Reshaping a nanobody interface against a DUF2922 protein

The target is a DUF2922 domain-containing protein from Bacillaceae: MAKTLELQFDTRDNKPFSITLSDPVEPVNPAAIAAAMEAIIAQNCFTTSGGDVTAKKGARIVERNENEIVIS

The starting binder is a 126-residue nanobody: QVQLQESGGGLVAAGGSLRLSCAASGNISNIRIEGWYRQAPGKERELVASIFSDGRTNYADSVKGRFTISRDNAKNTVYLAMASLKPEDTAVYYCAALNFPSYSSGSDHYPASLYWGQGTQVTVSS

Backbone model:
């Protein structure tokens, strides 16, 4: 799992809330992602630790790369 | 993985009606939000209508009263009934589904997958 797309949201109590999408379609279409986030907000379907999801905060691709260093 | 197959687009006169279908297959048991989006030439993709797994629906203001989203759980198909179509409704319509394999209330993070259909063209002639 090299890349994920992290969708970041504001919540009622200002606690962090995110949804991570595995296997993001590349290239990322920002308008499509923003529209999907609006569906999440409009449905008000998640109870988070910070209460209701209130707004889009941002989106980013997260990639983890590791290079092993031989130490012996 | 989830596959979404759209159908029902085409050319229709203004004032006419169409019904779009989006059949889902694959690992569909954890889909919680399904929706229809559209993208007109030169414009950004926008949410048209969405439906949650408990049946709650939401609509863009521009289509309220004219479009209806529904789901047939036996067929795993989501529909968009479009009535009183206007030339401004001309766009490629996309079906999308959000799959949440691990959902628990009160969490600060949910893993998910977002799937899109290929799009179906709706053209409304004046």
């Amino acid at each position: 799992m090299a890349k994920t797309l992290e969708l970041q949201f504001d919540t009622r109590d200002n606690k962090p809330f995110s949804i991570t999408l595995s296997d993001p379609v590349e290239p990322v279409n920002p308008a499509a992602i923003a529209a999907a986030m609006e569906a999440i907000i409009a449905q008000n379907c998640f109870t988070t630790s910070g209460g209701d999801v209130t707004a889009k905060k941002g989106a980013r691709i997260v990639e983890r790369n590791e290079n092993e260093i031989v130490i012996s | 993985q989830v596959q979404l197959q759209e159908s029902g687009g085409g050319l229709v006169a203004a004032g006419g009606s169409l019904r779009l279908s989006c059949a889902a297959s694959g690992n569909i048991s954890n889909i919680r939000i399904e929706g229809w989006y559209r993208q007109a030439p030169g414009k950004e993709r926008e949410l048209v209508a969405s439906i949650f797994s408990d049946g709650r629906t939401n609509y863009a203001d521009s289509v309220k009263g004219r479009f209806t989203i529904s789901r047939d759980n036996a067929k795993n198909t989501v529909y968009l009934a479009m009535a009183s179509l206007k030339p401004e409704d001309t766009a490629v319509y996309y079906c999308a589904a959000l799959n949440f394999p691990s959902y628990s209330s009160g969490s600060d993070h949910y893993p998910a997958s977002l799937y899109w259909g290929q799009g179906t063209q709706v053209t409304v002639s004046s």

The site combines a target strand (Pro16 to Ser22), an alanine-rich helical face (Ala31 to Gln43) and a loop (Cys45 to Ser49). The nanobody's framework lies against the helix, CDR2 meets the helix end, and CDR3 pairs with the strand and touches the loop. Numbering is sequential along each chain, not by an antibody scheme, and residues are the binder's unless assigned to the target. All structures and binding outcomes here are predicted, not measured.

The first mutant is p.Phe52Thr/p.Asn58Ile/p.Gly106Tyr/p.Tyr110Val. In CDR2, Phe52 touches target Gln43 and Cys45, and Asn58 touches target Ala42. In CDR3, Gly106 forms backbone hydrogen bonds with target Thr47 and Ser49, while Tyr110 lies against target Phe17 and Phe46 and bonds to target Ser18, Thr20 and Thr47. The mutant ranks higher and becomes the baseline, the design to beat. Ile58 adds contact with target Gln43, Thr52 keeps only that residue, and Tyr106 rests on target Thr47. Val110 retains the strand bonds and both phenylalanines, suggesting that a ring is unnecessary there. No single swap can take the credit.

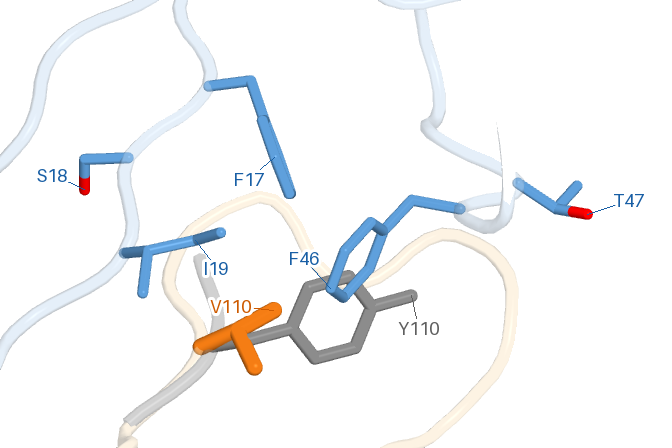
The p.Tyr110Val swap near target Phe17, Ser18 and Phe46, with the old side chain gray, the new one orange and target residues blue. The close-ups each come from a single predicted structure, whose polar contacts are dashed; only those that persist from model to model count as bonds in the text.

Next comes p.Thr52His/p.Arg56Tyr/p.Tyr106Asn/p.Leu114Trp. Thr52 and Arg56 engage target Gln43, Tyr106 meets target Thr47, and Leu114 in CDR3 touches target Leu21. Predicted binding is far weaker. No reliable arrangement of the complex emerges, so crowding by the bulky new rings is only a conjecture.

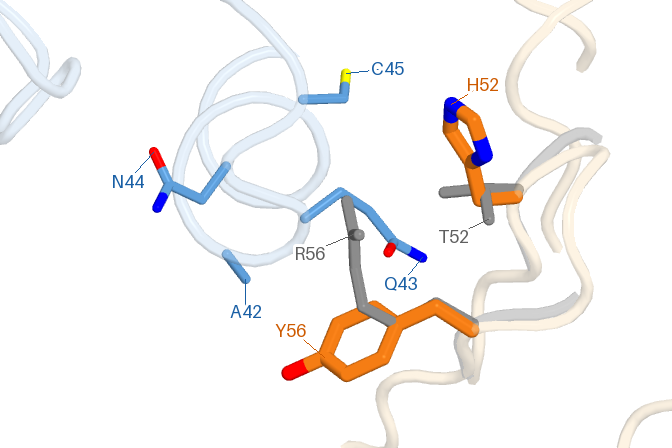
The p.Arg56Tyr and p.Thr52His swaps, laid onto the earlier pose near target Ala42 to Cys45.

The swap p.Leu114Val changes only the leucine that meets target Leu21. This mutant ranks far lower, again without a dependable pose. Valine is shorter and branches nearer the backbone, so the position probably needs leucine's reach and shape as well as its hydrophobicity.

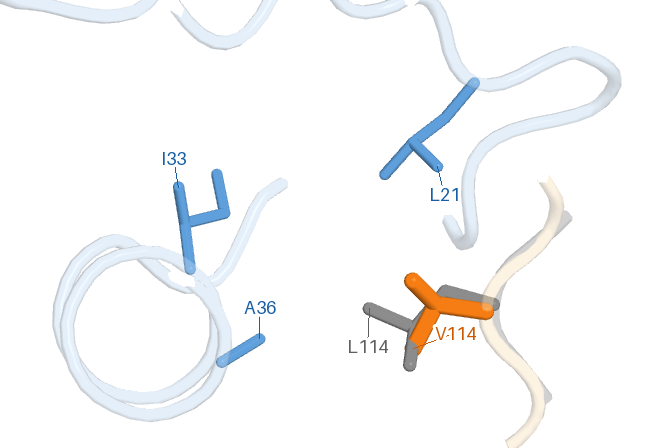
The p.Leu114Val swap near target Leu21, Ile33 and Ala36.

In p.Ala112Ser, a hydroxyl is added to a CDR3 residue whose backbone bonds to target Thr20 and Ser22. The predicted effect is negative. Those bonds survive, but other CDR3 contacts lapse, including that of Phe100 with target Ile19. A larger, polar side chain may fit poorly beside the paired strand.

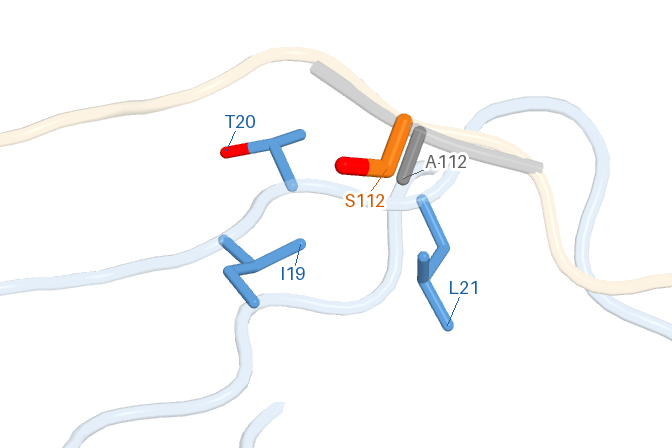
The p.Ala112Ser swap beside target Ile19, Thr20 and Leu21.

The mutant p.Ile58Asn/p.Tyr106Gly restores two starting residues. Ile58 lies against target Ala42 and Gln43, and Tyr106 against target Thr47. Predicted affinity is lower. Asn58 reaches only target Ala42, and Gly106 keeps just the backbone bond to target Thr47. Either loss of packing could be responsible.

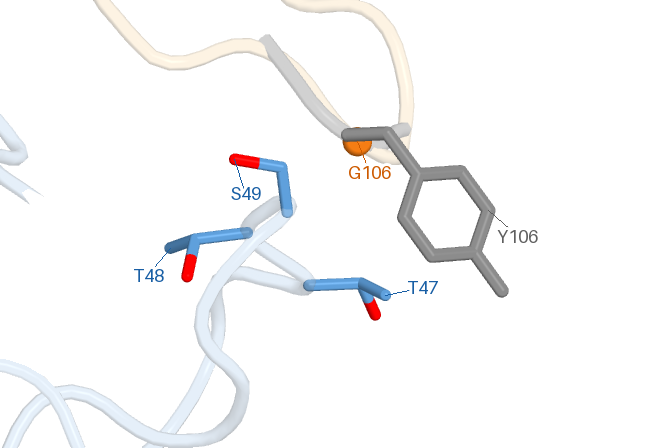
The p.Tyr106Gly swap beside target Thr47, Thr48 and Ser49.

The swap p.Leu98Val shortens a CDR3 side chain that touches target Ile40. It is predicted to be damaging. Val98 makes no lasting contact with the target, which suggests that it cannot span the gap to this hydrophobic patch.

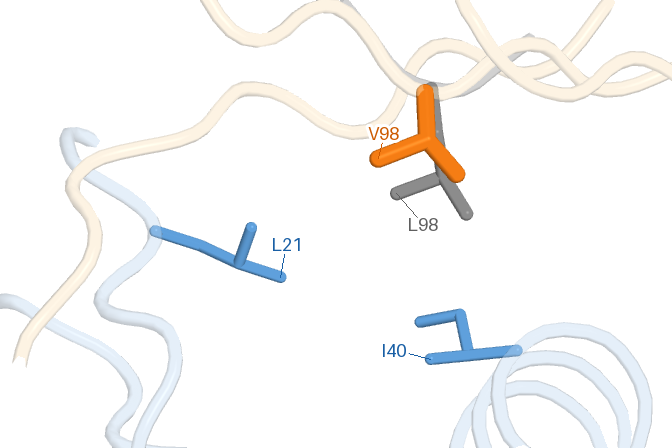
The p.Leu98Val swap near target Leu21 and Ile40.

With p.Arg56Asn, the change falls on a CDR2 residue that lies against target Gln43 and bonds to it through both backbone and side chain. Predicted binding is stronger, and Asn56 joins the baseline. Whereas the arginine side chain bonds to that glutamine's backbone, asparagine bonds to its side chain. Amides can both donate and accept hydrogen bonds, and a short one probably costs less to hold in place than a flexible arginine.

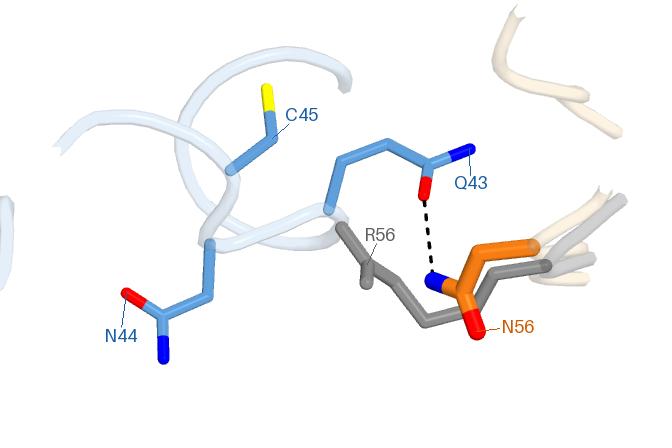
The p.Arg56Asn swap near target Gln43, Asn44 and Cys45.

At the same position, p.Asn56Ala replaces the amide that bonds to target Gln43 with a bare methyl side chain. The mutant ranks far lower. The backbone bond remains, but the side-chain bond is gone and Ser50 loses its packing against that glutamine. Since arginine and asparagine both supply a side-chain hydrogen bond, that ability appears important here.

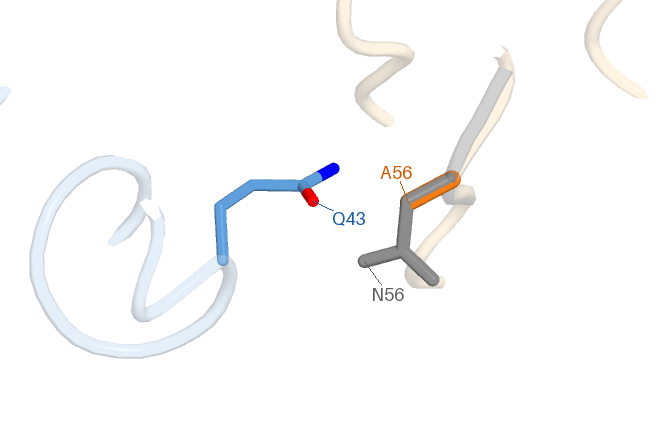
The p.Asn56Ala swap beside target Gln43.

The swap p.Tyr106Gly now appears alone, in a baseline where Tyr106 has no persistent target contact. It is predicted to be advantageous and is carried forward. Gly106 forms a backbone bond with target Thr47, and Tyr103 regains target Phe46, perhaps because glycine lets the loop settle. This points to p.Ile58Asn as the liability in the earlier pair, although position 56 has changed since then.

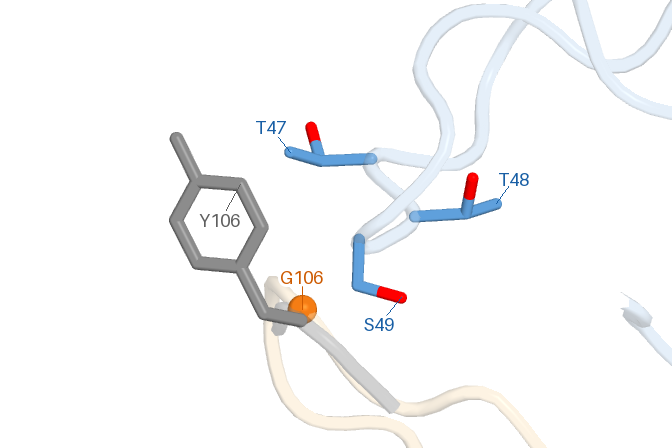
The p.Tyr106Gly swap near the target loop from Thr47 to Ser49.

Four positions change in p.Asn56Arg/p.Tyr103Gly/p.Ser105Thr/p.Val110Arg. Asn56 bonds to target Gln43, and Tyr103 touches target Phe46 and bonds to the backbone of target Thr47, a residue Ser105 only grazes. Val110 sits against target Phe17 and Phe46. Predicted affinity is much lower. Both arginines stay engaged, but Gly103 and Thr105 hold nothing steadily, and Gly106 loses its bond. Removing the tyrosine plausibly loosens the loop, though reversing the favorable swap at 56 probably contributes.

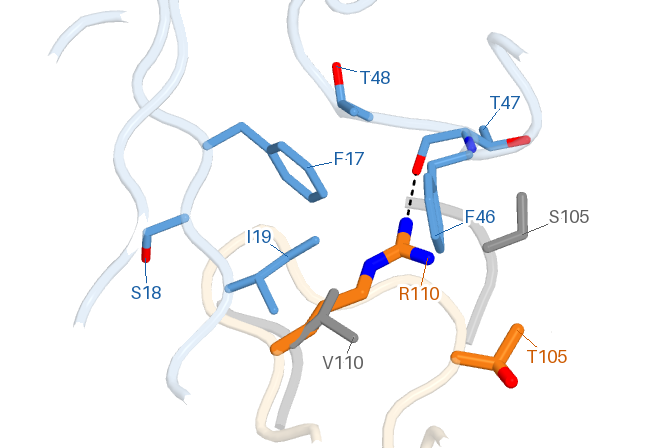
The p.Val110Arg and p.Ser105Thr swaps near target Phe17, Phe46 and Thr47.

The mutant p.Arg32Asn/p.Ala112Gly alters Arg32 in CDR1, which bonds to the backbone of target Cys45, and Ala112, which pairs with target Thr20 and Ser22. It ranks higher, and both swaps enter the baseline. Asn32 has no stable target contact, while Gly112 preserves the pairing. Gly106 gains a backbone bond to target Ser49, and His109 settles against target Thr20. Together with the serine result, this suggests that small size suits position 112, but neither swap is tested alone.

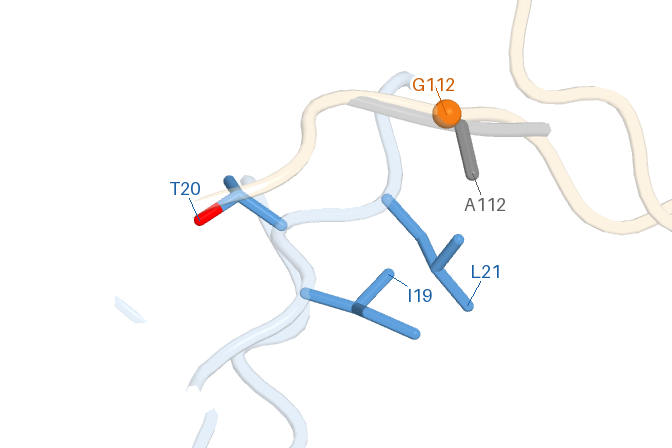
The p.Ala112Gly swap beside target Ile19, Thr20 and Leu21.

In p.Val110Pro, the outgoing valine touches target Phe17 and Phe46 and shares backbone bonds with target Ser18 and Thr20. The predicted effect is strongly negative. Pro110 keeps none of these contacts, and Gly106 loses both bonds to the target loop. Proline lacks an amide hydrogen and restricts the backbone, so it probably breaks the pairing that tyrosine, valine and arginine all support.

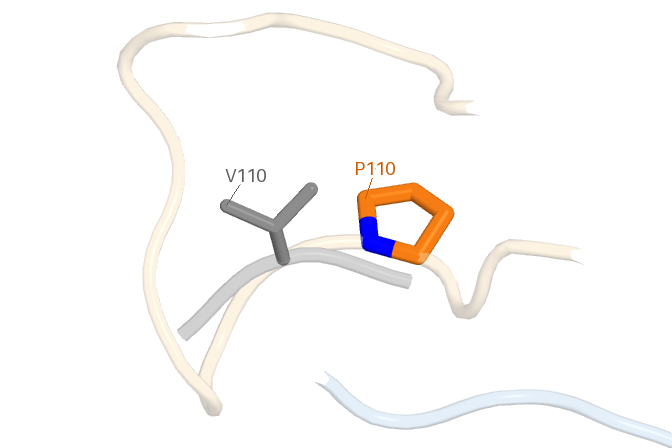
The p.Val110Pro swap, with the old binder laid onto the new pose and no target residue close enough to draw.

The pair p.Ser50Val/p.Leu98Ile replaces a CDR2 serine that hydrogen-bonds to target Gln43 and a leucine now touching target Leu21 and Ile40. Predicted binding is much weaker. Val50 loses the glutamine and only brushes target Ala39, Ile98 keeps only target Leu21, and framework Tyr37 leaves the helix. The missing hydroxyl and the altered branching are both plausible causes.

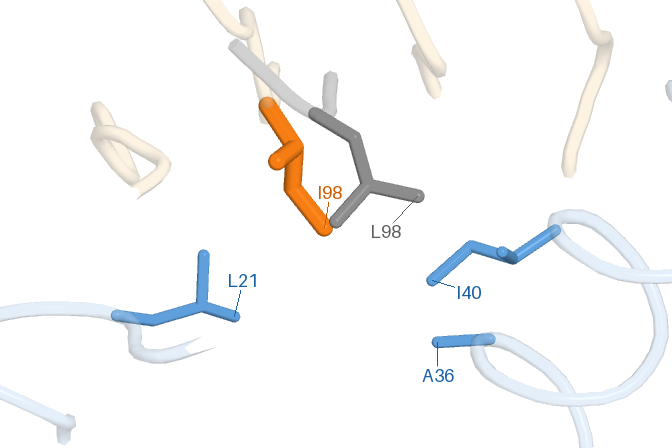
The p.Leu98Ile swap near target Leu21, Ala36 and Ile40.

The swap p.Ile51Ser concerns a CDR2 residue in marginal contact with target Gln43. The mutant ranks lower. The contacts are unchanged and do not explain this; isoleucine may instead support the nanobody's own fold.

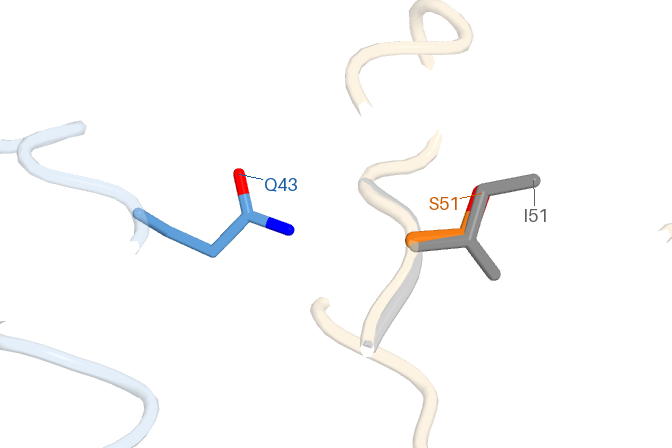
The p.Ile51Ser swap near target Gln43.

In p.Thr52Val/p.Tyr103Asp, the threonine being replaced touches target Gln43, and the tyrosine engages target Phe46 and Thr47. The combination is predicted to be severely damaging. Val52 keeps its contact, but Asp103 finds no steady partner, and Ser104 meets target Phe46 instead. A short, charged side chain seems a poor match for that aromatic surface, although an effect at 52 cannot be excluded.

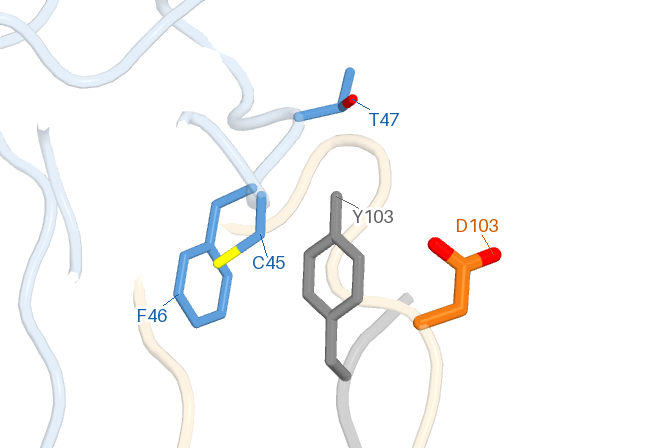
The p.Tyr103Asp swap near target Cys45, Phe46 and Thr47.

The swap p.Leu98Phe puts a ring where leucine meets target Leu21 and Ile40. It is predicted to be tolerated, ranking about the same, and the baseline keeps leucine. Phe98 additionally reaches target Leu7 and Ala36, but binder Ile33 loses target Ile40 and Gly106 loses target Ser49. The gains and losses may cancel.

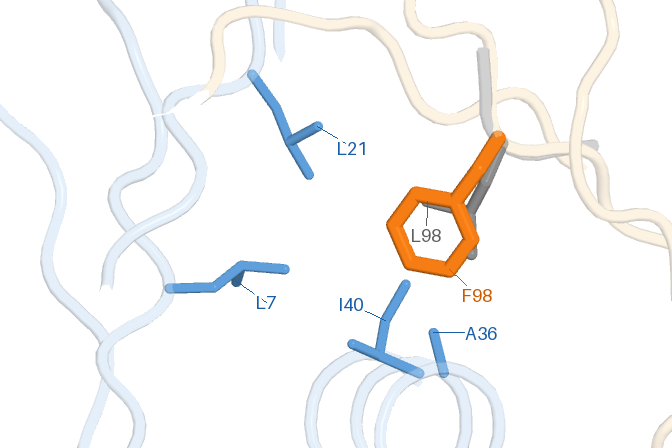
The p.Leu98Phe swap among target Leu7, Leu21, Ala36 and Ile40.

The mutant p.Ile58Ser/p.Leu98Trp/p.Tyr103Leu/p.Ser113Met spans the site. Ile58 touches target Ala42 and Gln43, Leu98 meets target Leu21 and Ile40, Tyr103 holds target Phe46 and Thr47, and Ser113 bonds to target Ser22. Predicted affinity is far lower. The nanobody shifts: Ser58 and Met113 lack steady contacts, Trp98 retains only target Ile40, and Leu103 lands on target Ile33. Disturbing several anchors together probably explains the move.

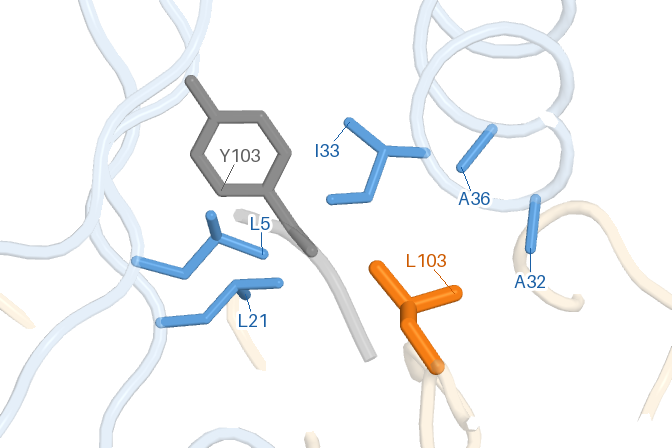
The p.Tyr103Leu swap, with the old binder laid onto the new pose near target Leu5, Leu21 and Ile33.

The best design, p.Arg32Asn/p.Phe52Thr/p.Arg56Asn/p.Asn58Ile/p.Tyr110Val/p.Ala112Gly, ranks far higher than the start and has a confidently predicted interface. Its sequence is: QVQLQESGGGLVAAGGSLRLSCAASGNISNINIEGWYRQAPGKERELVASITSDGNTIYADSVKGRFTISRDNAKNTVYLAMASLKPEDTAVYYCAALNFPSYSSGSDHVPGSLYWGQGTQVTVSS

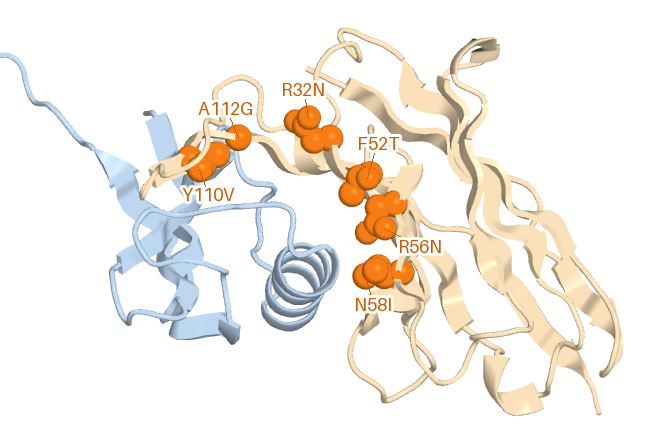
The whole final complex, with the target pale blue, the binder pale orange and side chains that differ from the start as orange spheres.

Against this target, the predictions favor a CDR3 backbone free to pair with the target's strand and loop. Valine at 110 covers target Phe17 and Phe46 while preserving that pairing, and small residues suit 106 and 112. Hydrophobic side chains need enough reach: leucine or phenylalanine at 98 and leucine at 114 cover the patch around target Leu21, while Tyr103 offers a ring to target Phe46 and a hydrogen bond to target Thr47. Around target Gln43, the favored arrangement is hydrogen bonding from Ser50 and Asn56, flanked by Thr52 and Ile58.

The predictions disfavor proline at 110, valine at 98 or 114, alanine at 56, and serine at 51 or 112. Replacing Ser50, Ile58 or Tyr103 also looks risky, though that evidence comes only from combined swaps.